The target was a PilZ domain-containing protein.

Target sequence: MDDELRRARVPQGAQASFADVRVGVMRIGVGAGRALAQIAVRSPRGEDVLRVDLGDAIDLHGAGMLHVDDVEGEPGTSAGVVTFTFHPA

Starting antibody Fv, numbered sequentially along each chain: VH: EVQLVQSGAEVKKPGESLKISCKGSGYSFNFLKTGWVRQMPGKGLEWMGIILAFYGLIRYSPSFQGQVTISADKSITTAYLQWSSLKASDTAMYYCARKDKGRSGSALDLWGQGTLVTVSS VL: DIVMTQTPLSSPVTLGQPASISCRSSQSVEDPFGKDQLSWLQQRPGQPPRLLIYEASNRFSGVPDRFSGSGAGTDFTLKISRVEAEDVGVYYCMQTYYRPSTFGGGTKVEIK

The predicted pose of the binder on its target:
Amino acid sequence: MDDELRRARVPQGAQASFADVRVGVMRIGVGAGRALAQIAVRSPRGEDVLRVDLGDAIDLHGAGMLHVDDVEGEPGTSAGVVTFTFHPA
Amino acid sequence: EVQLVQSGAEVKKPGESLKISCKGSGYSFNFLKTGWVRQMPGKGLEWMGIILAFYGLIRYSPSFQGQVTISADKSITTAYLQWSSLKASDTAMYYCARKDKGRSGSALDLWGQGTLVTVSS
Amino acid sequence: DIVMTQTPLSSPVTLGQPASISCRSSQSVEDPFGKDQLSWLQQRPGQPPRLLIYEASNRFSGVPDRFSGSGAGTDFTLKISRVEAEDVGVYYCMQTYYRPSTFGGGTKVEIK
């Protein structure tokens, strides 16, 4: 395992920081046979709201790549968690 | 410069093998999904499948499953599309294209220039 | 597979006049967050496709403001407010919500 990698489990309604970028899990939903998450990405360079599912990777405004390792959610609830791995630039 | 650069045009005979390439530059190629799209002469666009090179994740459109092989080489940031035995019906333009959720949601926001494959006796 | 149906197949247009292209999906492409996973691509003659519109109505970076997207669910429209010579080509809608992703059959825009 690369010692520079950071893994985080982020519940719906929570956030985590990766370098100077904050990532919040806004909502988790289920559709098209899979769990999906809406995330907010904020840094000094801007703000984005993205939809992600399992296996997606996102460029965190140049700070590195954020991979979605897992999205856990149940239909009809606000409970759930996204598991991320951050790969610094 | 952010780009996808594909290998050159190919003229082949039925039954021959072929591997065409798509090299990503200027961005984190290994961590973004790269898809393949076929366009038969005078026809529309067809989704073939997608690869995420870092994790080795590959998904094929059902009509292309078992018909082609999608692969990548992370060390040279290159995706491949490969046939073990070409048919005349494989004659088409083949594009690679990138998804970048931070720029365009699930859309294909960067396209290679295309590789024309001609298969004729 | 989700079928994407485009109309018209061909749209001859006088320079400076508007064009309107319709795309209908066989099922709603709205995700659980209310975003329609529908994009519009332009393919000029002899060129690869390029992205115009994503999530039904968002203009991609560098795309002129004469291009606009609208619609929701199953019915979507691409409009060109004033057609210019460089707008000649084939326009495709694409859904990326259901697997596999699917394209519309294309609409050719040409100058008459």

All structures and binding outcomes here were predictions, with no measurements behind them.

The first mutant, VL Phe33→Tyr, scored far below the starting design. The phenylalanine had lain against target Arg27, Ile28, Gly29, Leu36, Ala37, Gln38 and Arg51, whereas the tyrosine version could not be placed reliably. The added hydroxyl may have lacked room or a hydrogen-bond partner in so closely surrounded a site.

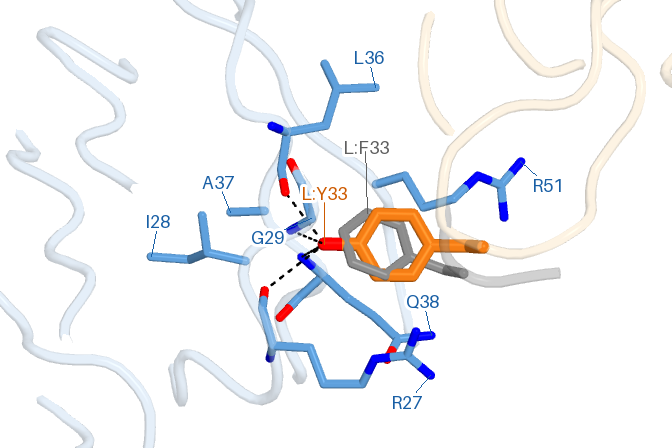
VL Phe33→Tyr, with the old side chain in gray, the new one in orange, and target residues including Arg27, Leu36, Gln38 and Arg51 in blue. In every panel, a dashed line is a polar contact in that particular model; the text counts only contacts that most of the models share.

VL Tyr97→Arg was strongly disfavored by the calculation. Tyrosine had covered target Gly31 and Ala32, hydrogen-bonded to the Ala32 backbone, and used its own backbone to bond with target Arg34. No dependable complex emerged with arginine, which probably fitted poorly and brought positive charge near the target's arginines.

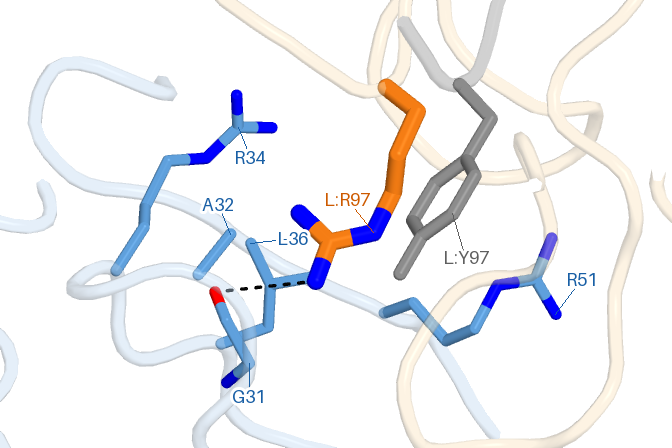
VL Tyr97→Arg beside target Gly31, Ala32, Arg34 and Arg51.

With VL Pro32→Leu/Tyr97→His, predicted binding was sharply reduced. The proline had rested on target Gly29, Val30 and Leu36, next to the stretch held by VL Tyr97. The mutant's placement was uncertain, and the cost could not be divided between losing the rigid proline and shrinking the aromatic ring.

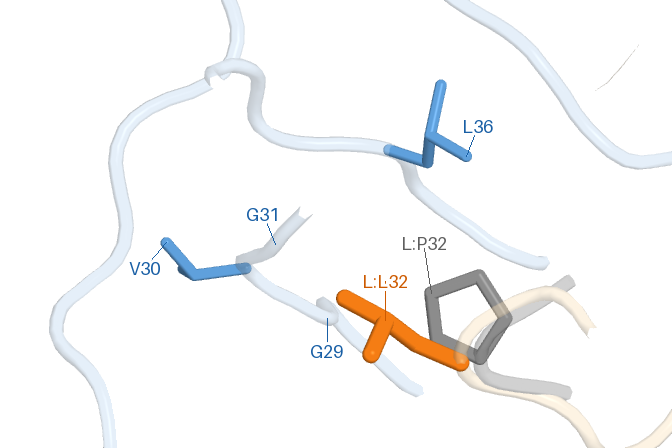
VL Pro32→Leu against target Gly29, Val30, Gly31 and Leu36.

VH Ser28→Gly left predicted binding essentially unchanged, and the starting design was retained. Serine's contact with target Met65 disappeared, while at target Arg51 a salt bridge from VL Glu55 replaced packing by VL Gln37. The serine contact seemed to matter little.

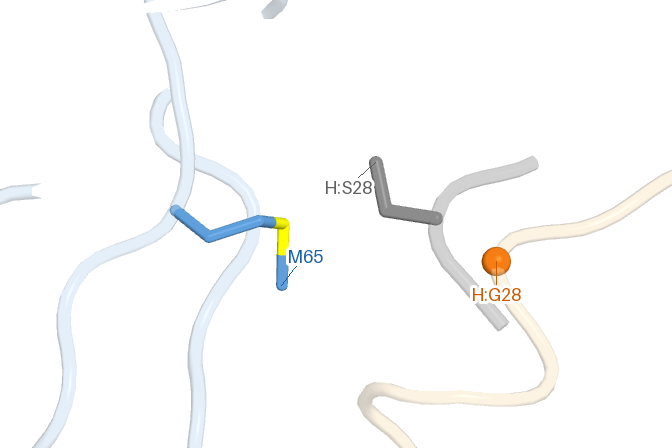
VH Ser28→Gly near target Met65.

The double mutant VH Lys33→Thr/VL Tyr97→Ile fell far below the starting design. It removed both the lysine that paired with target Asp56 and the ring over target Gly31 and Ala32, and it gave no trustworthy binding geometry. Neither mutation could be blamed alone, although the result echoed the earlier replacements of VL Tyr97.

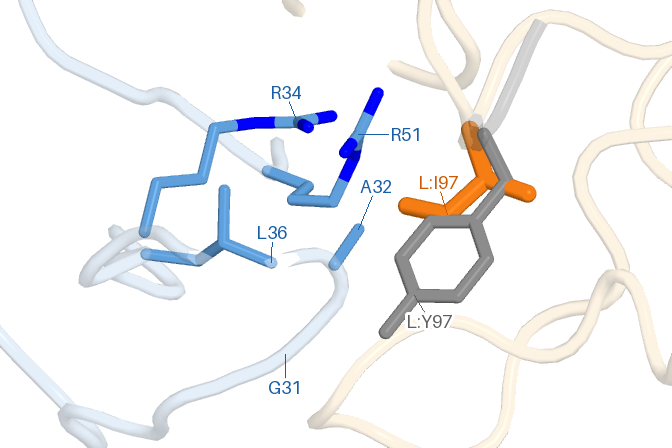
VL Tyr97→Ile, laid onto the earlier design's pose, near target Gly31, Ala32 and Arg34.

The calculation heavily disfavored VL Pro32→Asn/Phe33→Asn. The original pair had spread nonpolar surface over the target strands around Gly29 and Leu36, and the mutant found no convincing position. Small polar amides, which are costly to take out of water, were presumably poor substitutes.

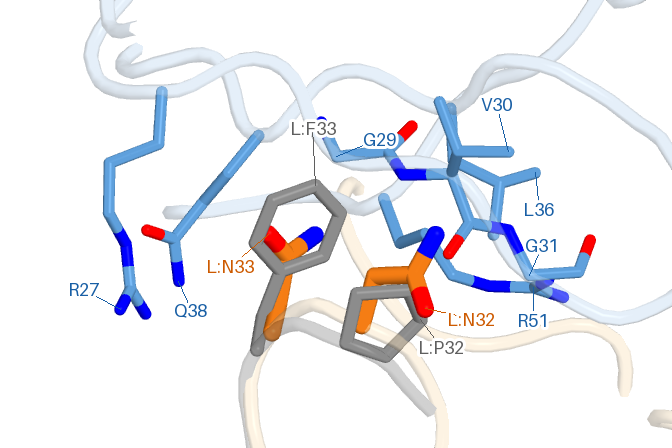
VL Pro32→Asn/Phe33→Asn, superimposed on the earlier design's pose, with target Arg27, Gly29, Val30, Leu36 and Gln38.

VH Lys33→Trp scored above the starting design and became the best design so far. A salt bridge to target Asp56 gave way to packing against target Gly55. In addition, VH Phe31 reached target Ala57, and VH Ser106 and VL Gln37 hydrogen-bonded to target Arg51. Glycine leaves the backbone exposed, so a broad indole plausibly suited this spot better than a flexible charge.

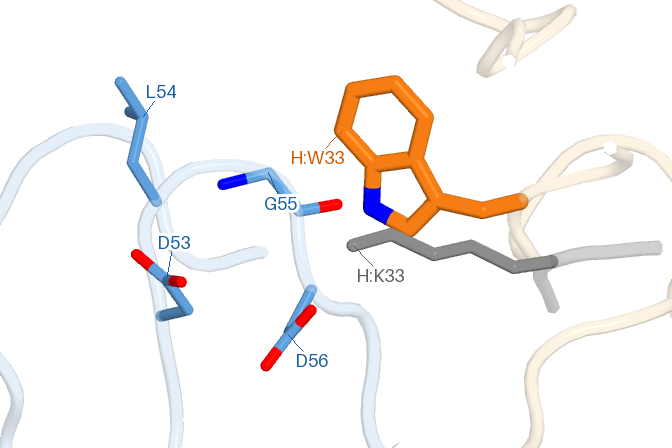
VH Lys33→Trp alongside target Asp53, Leu54, Gly55 and Asp56.

On that new background, VL Asp31→Tyr was predicted to diminish binding greatly. Aspartate had formed a salt bridge with target Arg51, while tyrosine merely leaned on Arg51 and target Leu36. The recently gained contacts of VH Phe31 and VH Ser106 also vanished. Extra packing apparently could not replace the charge pair.

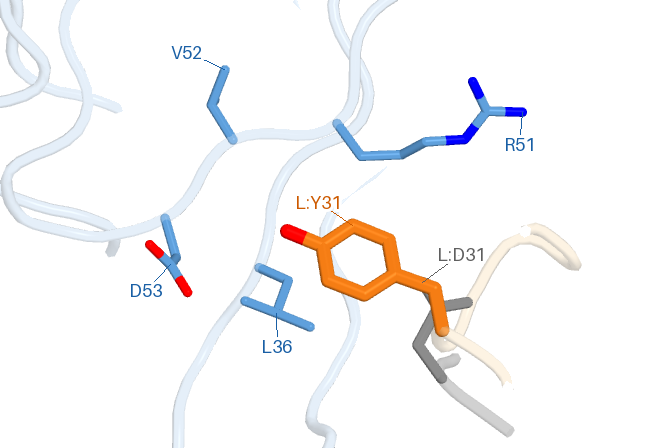
VL Asp31→Tyr next to target Leu36 and Arg51.

Predicted binding was reduced by VH Phe31→Met. Methionine still touched target Ala57 and His87 but exchanged target Met65 for His67. A flat, rigid ring may have covered this patch more effectively than a flexible chain.

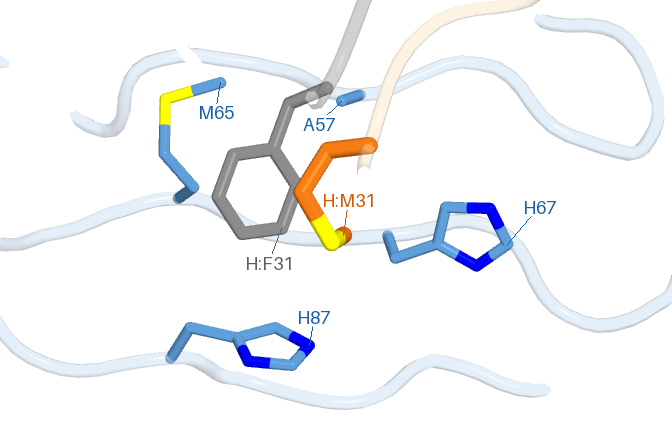
VH Phe31→Met among target Ala57, Met65, His67 and His87.

VH Trp33→Gly scored below the best design so far. Glycine made no lasting contact where the indole had covered target Gly55. VH Tyr55 now met Gly55, and VH Phe31 and Phe54 met target His67, but these adjustments evidently fell short. Tryptophan stayed.

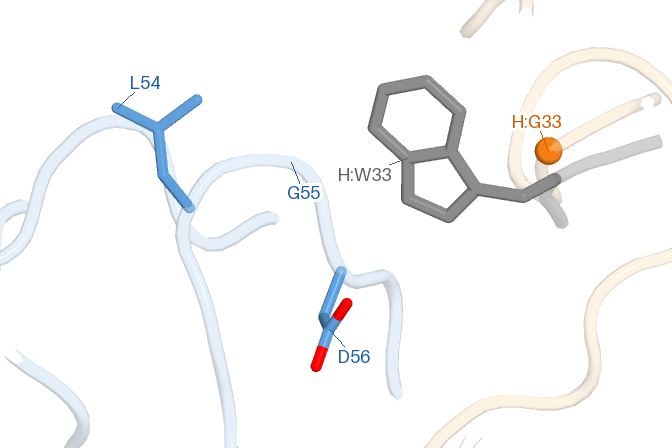
VH Trp33→Gly near target Leu54, Gly55 and Asp56.

VH Lys101→Ile was favored by the calculation and carried forward. Lysine had made a salt bridge with target Asp56 but had also sat close to the positive target Arg51. Isoleucine kept the packing against Asp56 without that repulsion, and VH Lys99 took over the salt bridge. VH Arg59 gained a hydrogen bond to the backbone of target Leu54, although the hydrogen bonds from VH Ser106 and VL Gln37 to Arg51 were lost. The likely benefit was removing an awkward charge while Asp56 still had a partner.

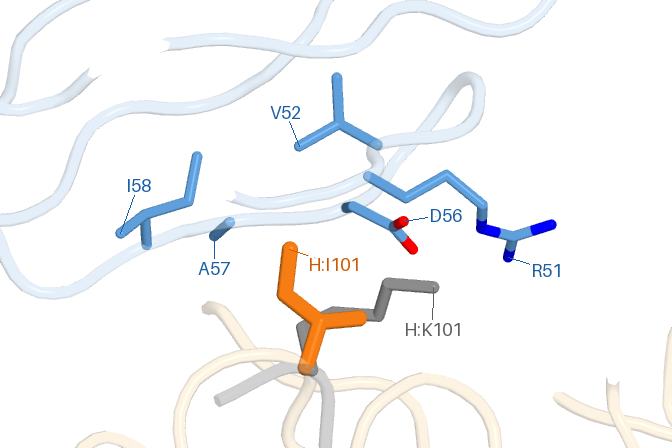
VH Lys101→Ile with target Arg51, Val52, Asp56 and Ile58.

Predicted binding improved with VH Phe31→Trp/Gly102→Arg, which became the best design so far. Tryptophan kept the contacts with target Met65 and His87 and added Ala57. Where glycine had only grazed target Leu50, arginine lay against it, formed a salt bridge with target Asp48 and hydrogen-bonded to the backbone of target Asp59. Some contacts of other VH residues with target Met65 and Gly55 were lost. Both mutations looked useful, but their contributions were not separated.

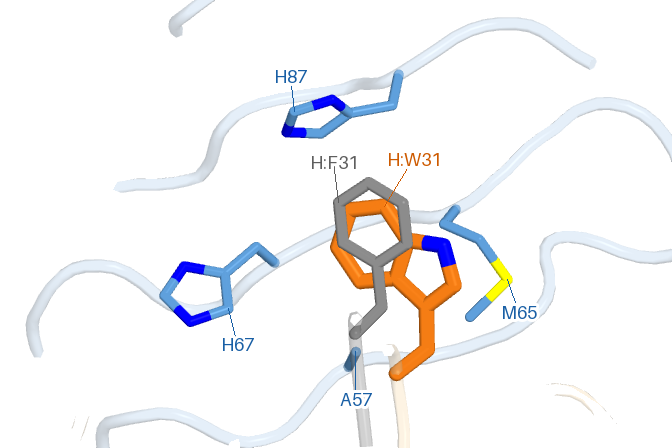
VH Phe31→Trp facing target Ala57, Met65, His67 and His87.

VH Arg102→Lys scored about level with that design, so arginine remained. Lysine preserved the salt bridge to target Asp48 and the packing against Leu50, but not the bond to the Asp59 backbone. That hydrogen bond therefore appeared dispensable when a long, positive side chain was present.

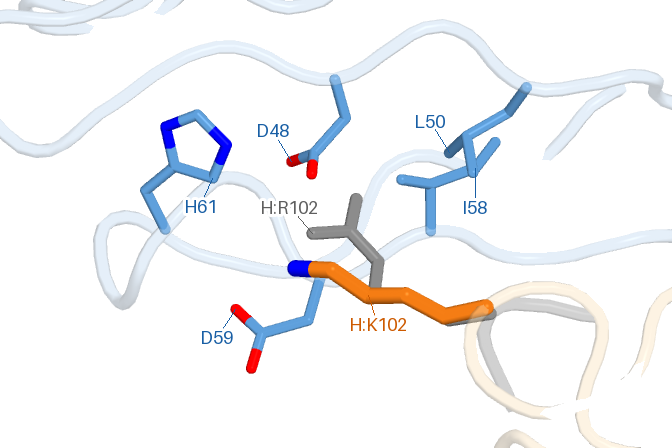
VH Arg102→Lys near target Asp48, Leu50 and Asp59.

A large drop in predicted binding followed VL Asp31→Arg/Thr96→Tyr. The new arginine lay against target Leu36 and Arg51, putting a like charge where a salt bridge had been. Threonine had only brushed target Arg34, and tyrosine found no stable partner. VH Trp33 and Lys99 also lost their polar links to target Asp56. Charge reversal was a plausible cause, though this mutant did not isolate it.

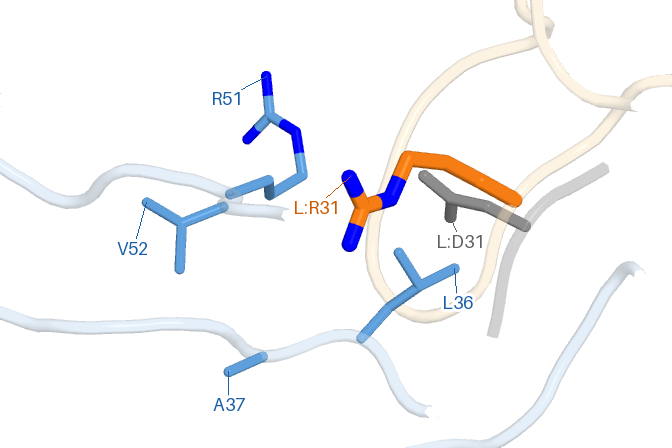
VL Asp31→Arg beside target Leu36, Ala37, Arg51 and Val52.

The calculation was largely indifferent to VH Leu57→Thr, which was not kept. Leucine had made only glancing contact with target Gly55 and His67, and threonine made none that persisted, as might be expected at the edge of an interface.

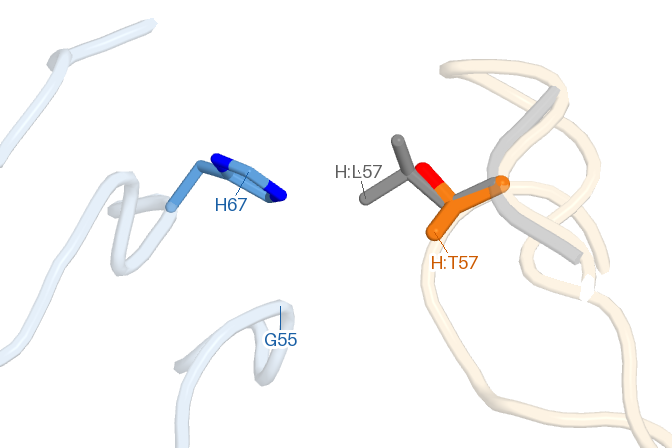
VH Leu57→Thr with target Gly55 and His67.

VL Asp31→Phe was predicted to diminish binding. Like tyrosine before it, phenylalanine traded the salt bridge with target Arg51 for packing against Leu36 and Arg51. Neighboring VL Phe33 lost its hold on those same residues, and VL Pro32 left target Val30, suggesting that the new ring competed for surface already in use.

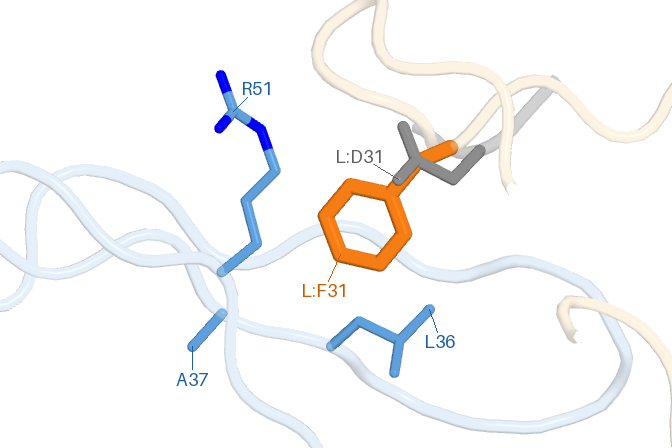
VL Asp31→Phe next to target Leu36, Ala37 and Arg51.

VH Tyr55→Leu scored below the best design so far. Leucine maintained the contact with target His67 but could not reproduce tyrosine's hydrogen bond to target His87. Nonpolar bulk alone seemed insufficient beside these histidines.

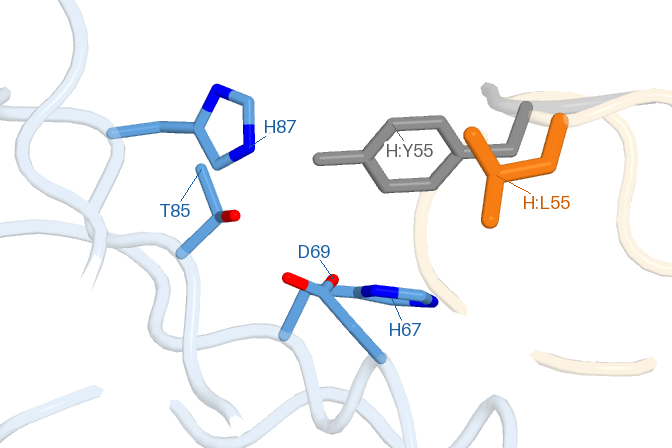
VH Tyr55→Leu near target His67, Asp69, Thr85 and His87.

The best design overall carried VH Phe31→Trp/Lys33→Trp/Lys101→Ile/Gly102→Arg with an unaltered VL. It scored far above the starting design, and its interface was predicted with confidence.

Final sequence: VH: EVQLVQSGAEVKKPGESLKISCKGSGYSFNWLWTGWVRQMPGKGLEWMGIILAFYGLIRYSPSFQGQVTISADKSITTAYLQWSSLKASDTAMYYCARKDIRRSGSALDLWGQGTLVTVSS VL: DIVMTQTPLSSPVTLGQPASISCRSSQSVEDPFGKDQLSWLQQRPGQPPRLLIYEASNRFSGVPDRFSGSGAGTDFTLKISRVEAEDVGVYYCMQTYYRPSTFGGGTKVEIK

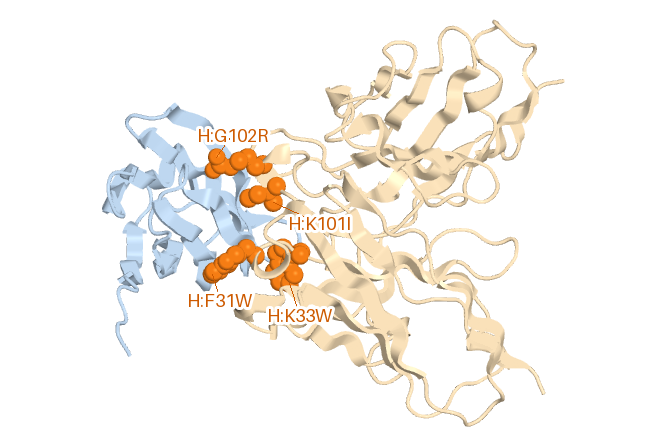
The whole final complex, with the target in pale blue, the binder in pale orange, and side chains that differ from the start as orange spheres.

On the VL side, the predictions favored Pro32 and Phe33 lying across the target strands around Gly29 and Leu36, Tyr97 over target Gly31 and Ala32, and an acidic Asp31 opposite target Arg51. This region tolerated none of the replacements tried, not even an added hydroxyl on VL Phe33, although VL Pro32 was only ever changed alongside another residue.

On the VH side, they favored large aromatics at position 33, over target Gly55, and position 31, against target Ala57, Met65 and His87, with a hydrogen-bonding tyrosine at position 55. VH position 101 did better as a nonpolar residue, leaving VH Lys99 to pair with target Asp56, and arginine or lysine served about equally at VH position 102, opposite target Asp48. The changes at VH positions 28 and 57 mattered little. The predictions argued against placing positive charge near target Arg51, giving up its salt bridge for bulk, or swapping the interface's aromatic rings for smaller or more flexible side chains.